The target was a bacterial heavy metal transport/detoxification protein, or possibly one domain of it. The site was a largely helical surface with adjoining loops, and the binder was an antibody Fv.

Target sequence: MKFKVKNVNCINCVNLIKNSLQDEYGPIDIDLENKILNVNLQEEQLENFKNEIQDLGFEIVERI

Starting Fv: VH: EVQLVQSGRGLVRPGGSLRLSCAASGFTFSSVHESWVRQGPGMGLEWVSTIMIHPNLTYYVDSVKGRFTISRDNSKDTLFLHMTSLRAEDTAVYYCAKLYIDFPRNTYSYSWGQGTLVTVSS VL: DIVMTQSPSTLSASVGDRVTITCRASQSISNKLAWYQQKPGKAPKLLMYKASNLQTGVPSRFSGSGSGTEFTLTISSLQTDDFATYYCQKWQYRTLTFGPGTKVEIK

A model of the two together, with the target as the first chain:
């Protein structure tokens, strides 16, 4: 799944997301320039993933 | 290792103001968030406020919103809590805590200061 | 908001005992749980992070398990240095949510 994200403004933001969430959700790819996050989620994981992104201070704006 | 040194104790009357400080020393890698946690006499630990470094956002427990302000001096790696309109129930030991992550090694360090006693009493 | 609970609130034990402390979250927190030890007049000390990862310098008699809503801290053979209060904490970056604590006392 691909998402447009908000507040992901630097490499430390990318590193925080990866270090915090990859153990549970698998590899996370972040295009910092275009603010696009790619992760291989099952549909039942989507709500929890959004909540955990919000907990880190970031936001999923929309699914692409 | 990161060591955190806090400002000395404060005694204030209700309605008064106080600013706490917490300075980091020693080698550090990326700090990701910094928090104030308090403990009343004989009580458990209560989170008070957090400043996130990336993104730069602040959060407060409801009981202190509008009265307390968290901030930092990035050049000195020093965390502050500016407290106003203090109440008797704000009496506690205030701890600062900083989360450091070594991203290449995926290792975590959660450092705590020694605590600052704040007494709000008539 | 998430509520953390701990059981028991107080535990009496002897040196050498196996001690288990339980922490429950009101909703799933994945593996986002830390354990702290606190002695009177001292700052909390981190023991475990991400539920089961032992912090550097913490004795191997400490172990943690669980995910989702139920977590345990185990001391395999209690030592005199282990009489303290133990807190679980939701390891969340925006906020820190602590359990009420479990006091481990000498029997």
């Amino acid at each position: 799944m691909k998402f447009k994200v908000k507040n992901v403004n630097c490499i430390n933001c990318v590193n925080l997301i990866k270090n915090s969430l990859q153990d549970e959700y698998g590899p996370i790819d972040i295009d910092l320039e275009n603010k696009i996050l790619n992760v291989n989620l099952q549909e039942e994981q989507l709500e929890n993933f959004k909540n955990e992104i919000q907990d880190l201070g970031f936001e999923i704006v929309e699914r692409i | 290792e990161v060591q955190l040194v806090q400002s000395g104790r404060g005694l204030v009357r209700p309605g008064g103001s106080l600013r706490l400080s917490c300075a980091a020393s020693g080698f550090t890698f990326s700090s990701v968030h910094e928090s104030w946690v308090r403990q009343g006499p004989g009580m458990g630990l209560e989170w008070v406020s957090t400043i996130m470094i990336h993104p730069n956002l602040t959060y407060y427990v409801d009981s202190v919103k509008g009265r307390f302000t968290i901030s930092r001096d990035n050049s000195k790696d020093t965390l502050f809590l500016h407290m106003t309109s203090l109440r008797a129930e704000d009496t506690a030991v205030y701890y600062c805590a900083k989360l450091y992550i070594d991203f290449p090694r995926n290792t975590y360090s959660y450092s705590w200061g020694q605590g600052t006693l704040v007494t709000v009493s008539s | 908001d998430i509520v953390m609970t701990q059981s028991p609130s107080t535990l009496s034990a002897s040196v050498g005992d196996r001690v288990t402390i339980t922490c429950r979250a009101s909703q799933s927190i994945s593996n986002k749980l830390a354990w702290y030890q606190q002695k009177p007049g001292k700052a909390p000390k981190l023991l475990m992070y991400k539920a089961s990862n032992l912090q550097t310098g913490v004795p191997s008699r400490f172990s943690g398990s669980g995910s989702g809503t139920e977590f345990t801290l185990t001391i395999s053979s209690l030592q005199t240095d282990d009489f303290a209060t133990y807190y679980c904490q939701k390891w969340q970056y925006r906020t820190l949510t602590f359990g009420p604590g479990t006091k481990v006392e000498i029997k």

The site combined nonpolar residues (L16, L56, F58) and G57 with polar residues (N7, N12, N15, N19, S20, Q54) and four acids (D23, E24, E52, D55). Binder residues carry the prefix HC (heavy chain) or LC (light chain), and unprefixed residues belong to the target. Numbering is sequential along each chain and follows no antibody scheme. All structures and binding outcomes were computational predictions, and none was measured. At each step, a script introduced mutations into the template, the best design up to that point.

## Step 1

HC L57Y and LC S30E together greatly reduced predicted binding. In the starting design, HC L57 lay against G57 and LC S30 hydrogen-bonded to E24. The variant could not be placed reliably on the target, so its contacts were unknown. A glutamate near E24 may have been repelled, or the tyrosine may have been too bulky.

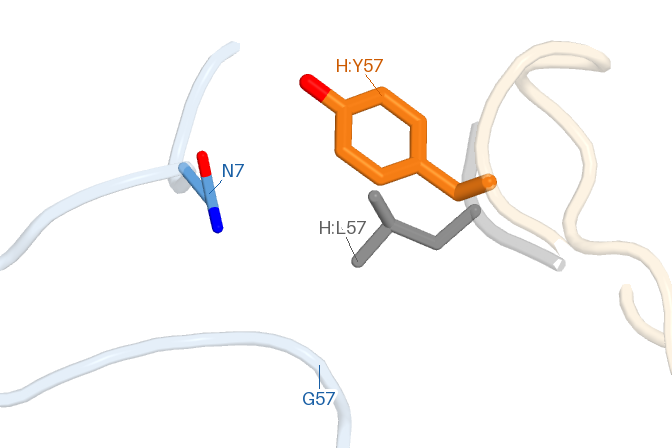
HC L57Y, overlaid on the earlier design's pose near N7 and G57, with the old side chain gray, the new one orange and target residues blue. These views use one predicted model apiece and draw its polar contacts as dashes; the discussion ignores those that don't recur across predictions.

## Step 2

With HC H54Y and HC Y108R, predicted affinity increased, and this variant became the template. HC Y54 kept the histidine's contacts with C10 and N12, including the N12 hydrogen bond, and its larger ring also reached C13. HC R108 hydrogen-bonded to N19, which the former tyrosine had only grazed. Elsewhere, LC R94 gained a salt bridge with D55 and LC Y93 lost its packing against L16. Either mutation could have supplied the gain.

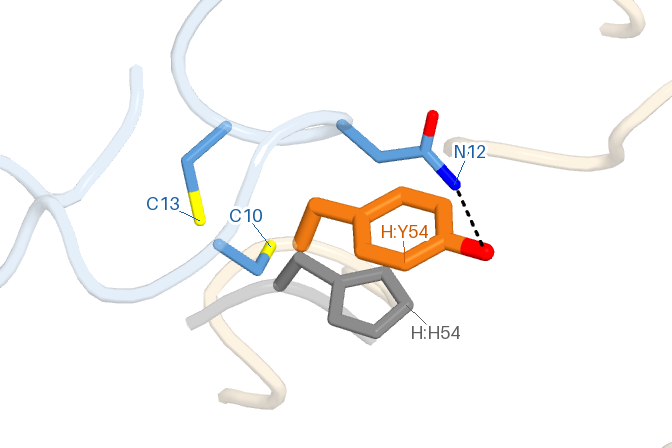
HC H54Y with target residues C10, N12 and C13.

## Step 3

Combining HC I101V with LC R94Y sharply decreased predicted affinity. In the template, HC I101 rested against N19 and LC R94 paired with D55. No dependable complex emerged for the variant. Shortening the first side chain, or replacing the second with a bulky, uncharged ring, may have disturbed the fit.

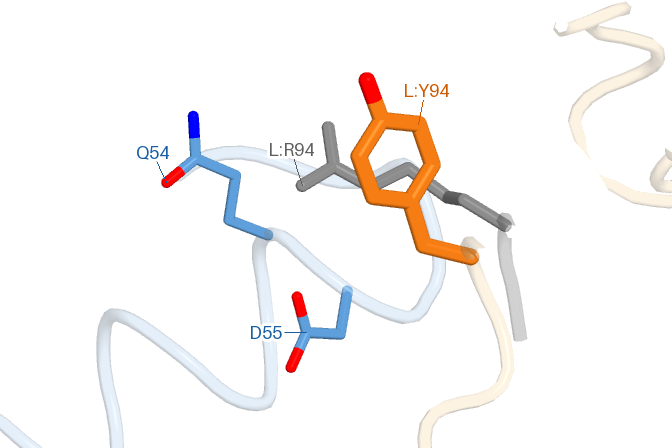
LC R94Y with target residues Q54 and D55.

## Step 4

HC P55V and LC Y93F improved predicted binding, and both were carried forward. HC V55 contacted G57 and F58, as the proline had. LC F93, lacking the hydroxyl, gave up a hydrogen bond to S20 but gained packing against L16 and kept its contacts with D55 and L56. HC Y54 also reached L16, while losing its hydrogen bond to N12. Better burial of L16 plausibly outweighed the lost polar contacts.

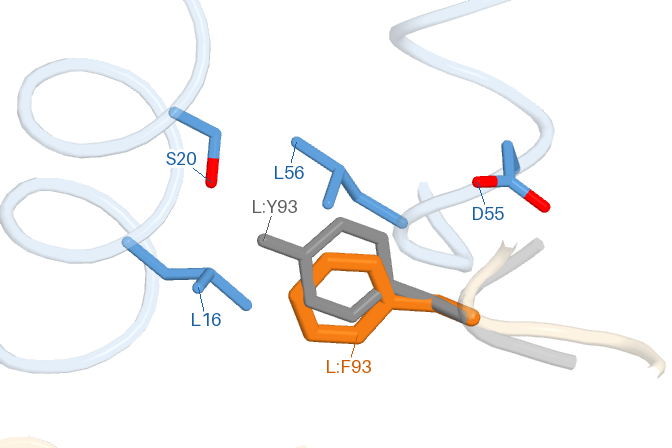
LC Y93F with target residues L16, S20, D55 and L56.

## Step 5

After HC L57E and LC F93A, predicted affinity decreased steeply. LC A93 retained only L56 of the ring's partners, and HC E57 merely brushed N7 and G57, where leucine had rested firmly on G57. The binder also shifted, and HC Y54 lost C13. Removing the ring probably left nonpolar surface uncovered, although the added negative charge may have contributed.

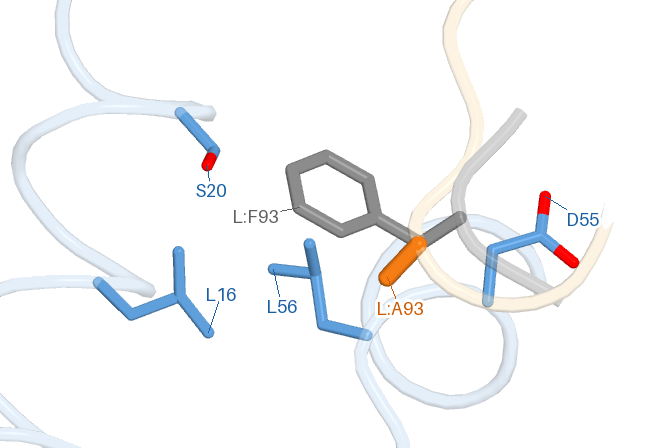
LC F93A with target residues L16, S20, D55 and L56.

## Step 6

The pair HC F103L and LC S30T strongly reduced predicted binding. HC F103 had spanned N12, N15, L16 and N19, whereas leucine reached only the first two, and HC R108 lost its hydrogen bond to N19. LC 30 made only marginal contact with E24 as either serine or threonine, so loss of the broad aromatic face was the likelier cause.

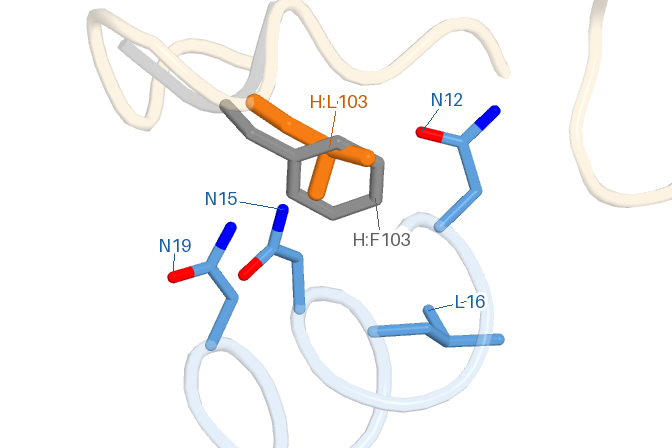
HC F103L with target residues N12, N15, L16 and N19.

## Step 7

HC L57S with LC K32R left predicted binding essentially unchanged, and the template was retained. Serine lost the leucine's contact with G57. LC R32 kept the salt bridge to E52 but not the one lysine had also made to E24. Neither lost contact appeared essential.

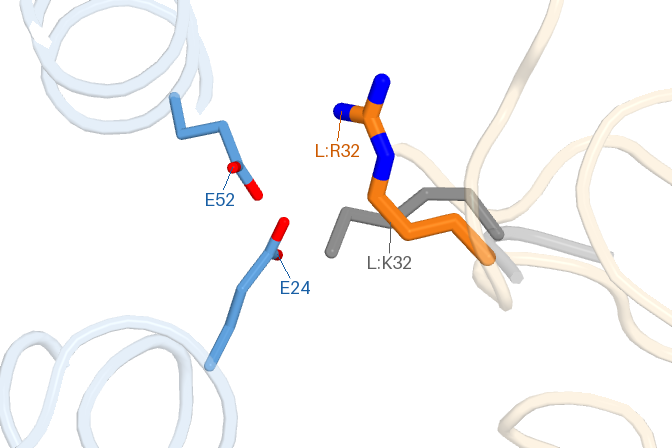
LC K32R with target residues E24 and E52.

## Step 8

When HC M52L and HC L57K were introduced, predicted affinity increased, giving a new template. HC K57 replaced packing against G57 with a hydrogen bond to its backbone. HC L52 only skimmed D55, L56 and G57, whereas methionine had sat against the last two, and HC V32 lost contact with L16. Since packing diminished, the gain may have come from the new hydrogen bond or from positive charge near an acidic site, though neither mutation was tested alone.

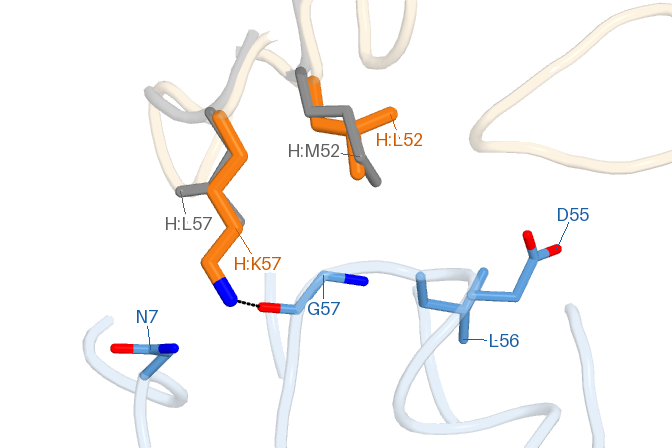
HC M52L and HC L57K with target residues N7, D55, L56 and G57.

## Step 9

LC N31R and LC Q92K had little effect on predicted affinity and were not kept. LC 31 made no persistent target contact before or after. LC K92 lay against D55 as glutamine had, without forming a salt bridge, so neither added charge found a direct partner.

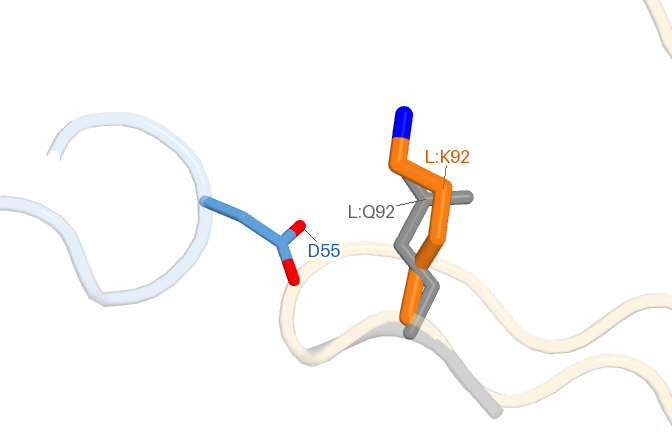
LC Q92K with target residue D55.

## Step 10

HC Y54S, together with the reversion HC R108Y, greatly reduced predicted binding. HC Y54 had covered N12, C13 and L16, while serine scarcely reached C13 and F58. HC F103 also lost N12, and restored contacts from HC V32 to L16 and from LC S30 to E24 did not compensate. Because HC Y108 preserved the hydrogen bond to N19, the missing ring at HC 54 was the more plausible cause.

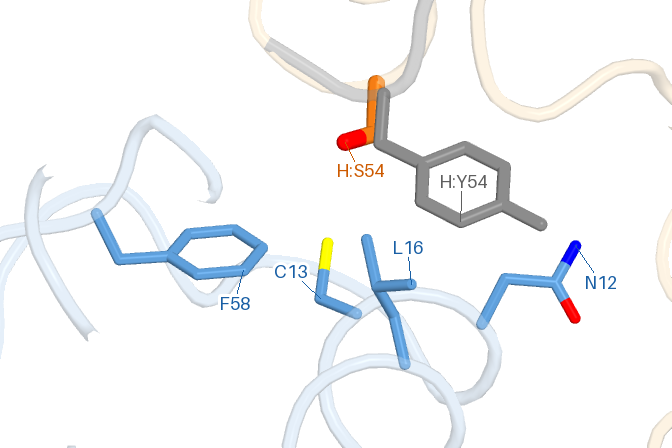
HC Y54S with target residues N12, C13, L16 and F58.

## Step 11

With LC Q92K and LC T95I, predicted binding was about the same, and the template stood. Lysine again matched the glutamine's contact with D55. Neither threonine nor isoleucine at LC 95 engaged the target steadily, consistent with the neutral result.

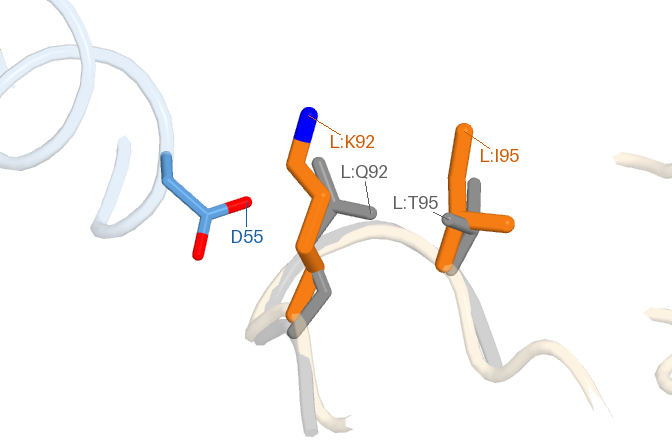
LC Q92K and LC T95I with target residue D55.

## Step 12

HC R108L and LC R94K decreased predicted affinity. The nonpolar HC L108 lost the hydrogen bond to N19 and made no steady contact in its place. LC K94 lay against Q54 and D55 and kept the backbone hydrogen bond to D55, but did not reproduce the arginine's salt bridge despite sharing its charge. The two unreplaced polar contacts may have accounted for the decrease.

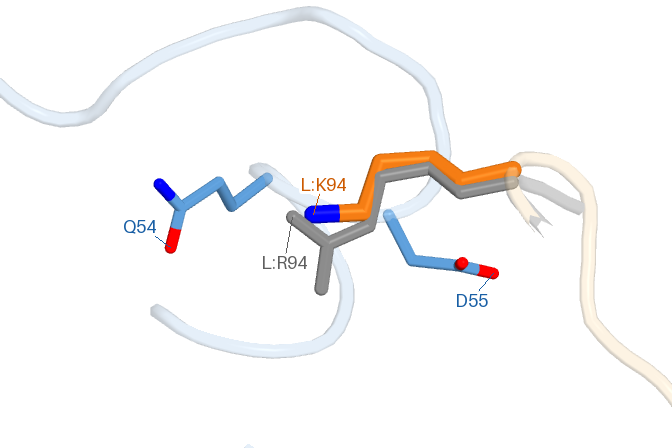
LC R94K with target residues Q54 and D55.

## Step 13

In the variant carrying HC Y54Q and HC R108Y, predicted binding was reduced. Glutamine only grazed C10, N12 and C13, losing the tyrosine's packing, while HC Y108 again hydrogen-bonded to N19. This variant differed from that of step 10 only at HC 54 and suffered less, suggesting that glutamine filled the ring's space better than serine did.

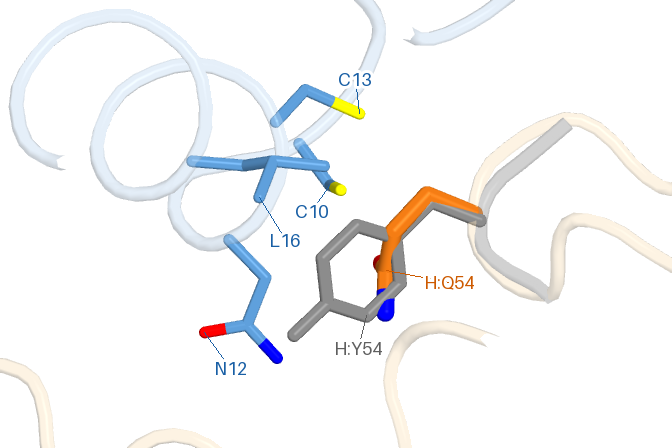
HC Y54Q with target residues C10, N12, C13 and L16.

## Step 14

HC R108S and LC R94S produced no appreciable change in predicted binding and were not adopted. HC S108 lost the contact with N19. LC S94 gave up the salt bridge and packing against D55, but kept the backbone hydrogen bond and added another hydrogen bond to that residue. HC K57 also gained packing against G57. These new contacts may have offset the losses, and neither arginine appeared indispensable.

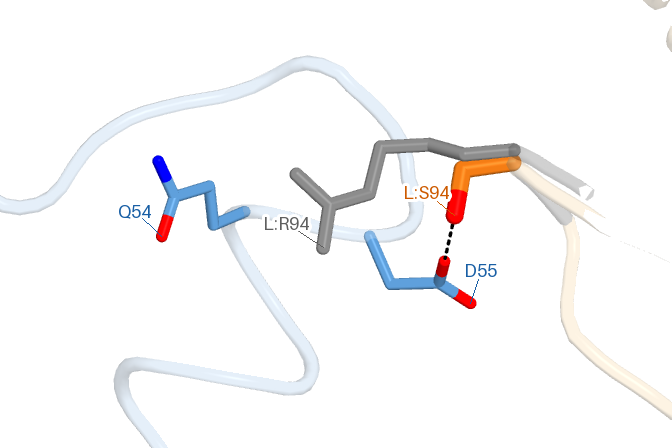
LC R94S with target residues Q54 and D55.

## Step 15

HC R108N with LC R94H caused a large decrease in predicted affinity. HC N108 hardly reached N19. LC H94 hydrogen-bonded to D55 but lacked the arginine's backbone hydrogen bond, packing and salt bridge, and HC Y54 exchanged N12 for L56 and F58. Given the tolerance of serines in step 14, the lost backbone bond or the rearrangement at HC Y54 may have mattered more than the lost charges.

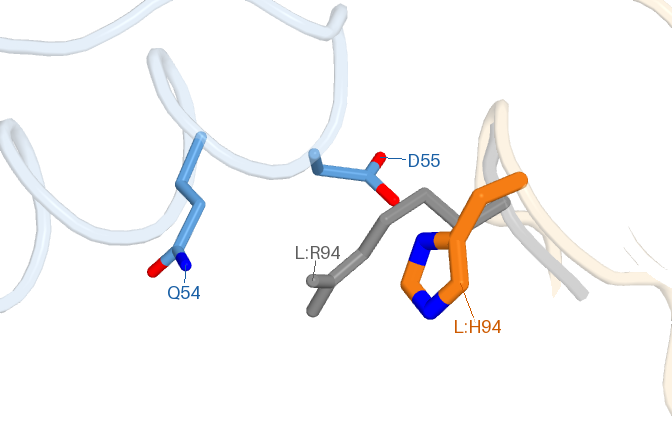
LC R94H with target residues Q54 and D55.

## Final design and target preferences

The best design was the template from step 8, which carried HC M52L, HC H54Y, HC P55V, HC L57K, HC Y108R and LC Y93F. Its predicted binding was greatly improved over the start, and its interface was modelled with confidence.

Final Fv: VH: EVQLVQSGRGLVRPGGSLRLSCAASGFTFSSVHESWVRQGPGMGLEWVSTILIYVNKTYYVDSVKGRFTISRDNSKDTLFLHMTSLRAEDTAVYYCAKLYIDFPRNTRSYSWGQGTLVTVSS VL: DIVMTQSPSTLSASVGDRVTITCRASQSISNKLAWYQQKPGKAPKLLMYKASNLQTGVPSRFSGSGSGTEFTLTISSLQTDDFATYYCQKWQFRTLTFGPGTKVEIK

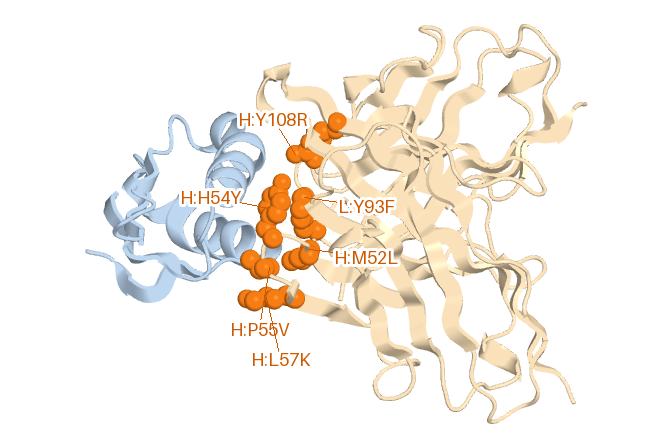
The final complex, with the target pale blue, the binder pale orange and the side chains that differ from the start shown as orange spheres.

The predictions favored three aromatic side chains around L16: tyrosine at HC 54 toward N12 and C13, phenylalanine at HC 103 along the helix from N12 to N19, and phenylalanine at LC 93 toward D55 and L56. Every variant that removed one of these rings had lower predicted affinity, although each carried a second mutation. Beside G57 and F58, the favored combination was valine at HC 55 and a hydrogen-bonding lysine at HC 57, with leucine at HC 52.

Around this core, the best model paired LC K32 with E24 and E52, LC K50 with D23, and LC R94 with D55, while HC N106 and HC R108 hydrogen-bonded to N19. Serines at both HC 108 and LC 94 were tolerated, but variants with tyrosine, histidine or lysine at LC 94 fared worse. Extra positive charge at LC 31 or LC 92 brought no predicted benefit. The predictions argued chiefly against replacing the aromatic core with smaller side chains and, more tentatively, against rings at LC 94 and glutamate at LC 30 or HC 57 near this acidic site.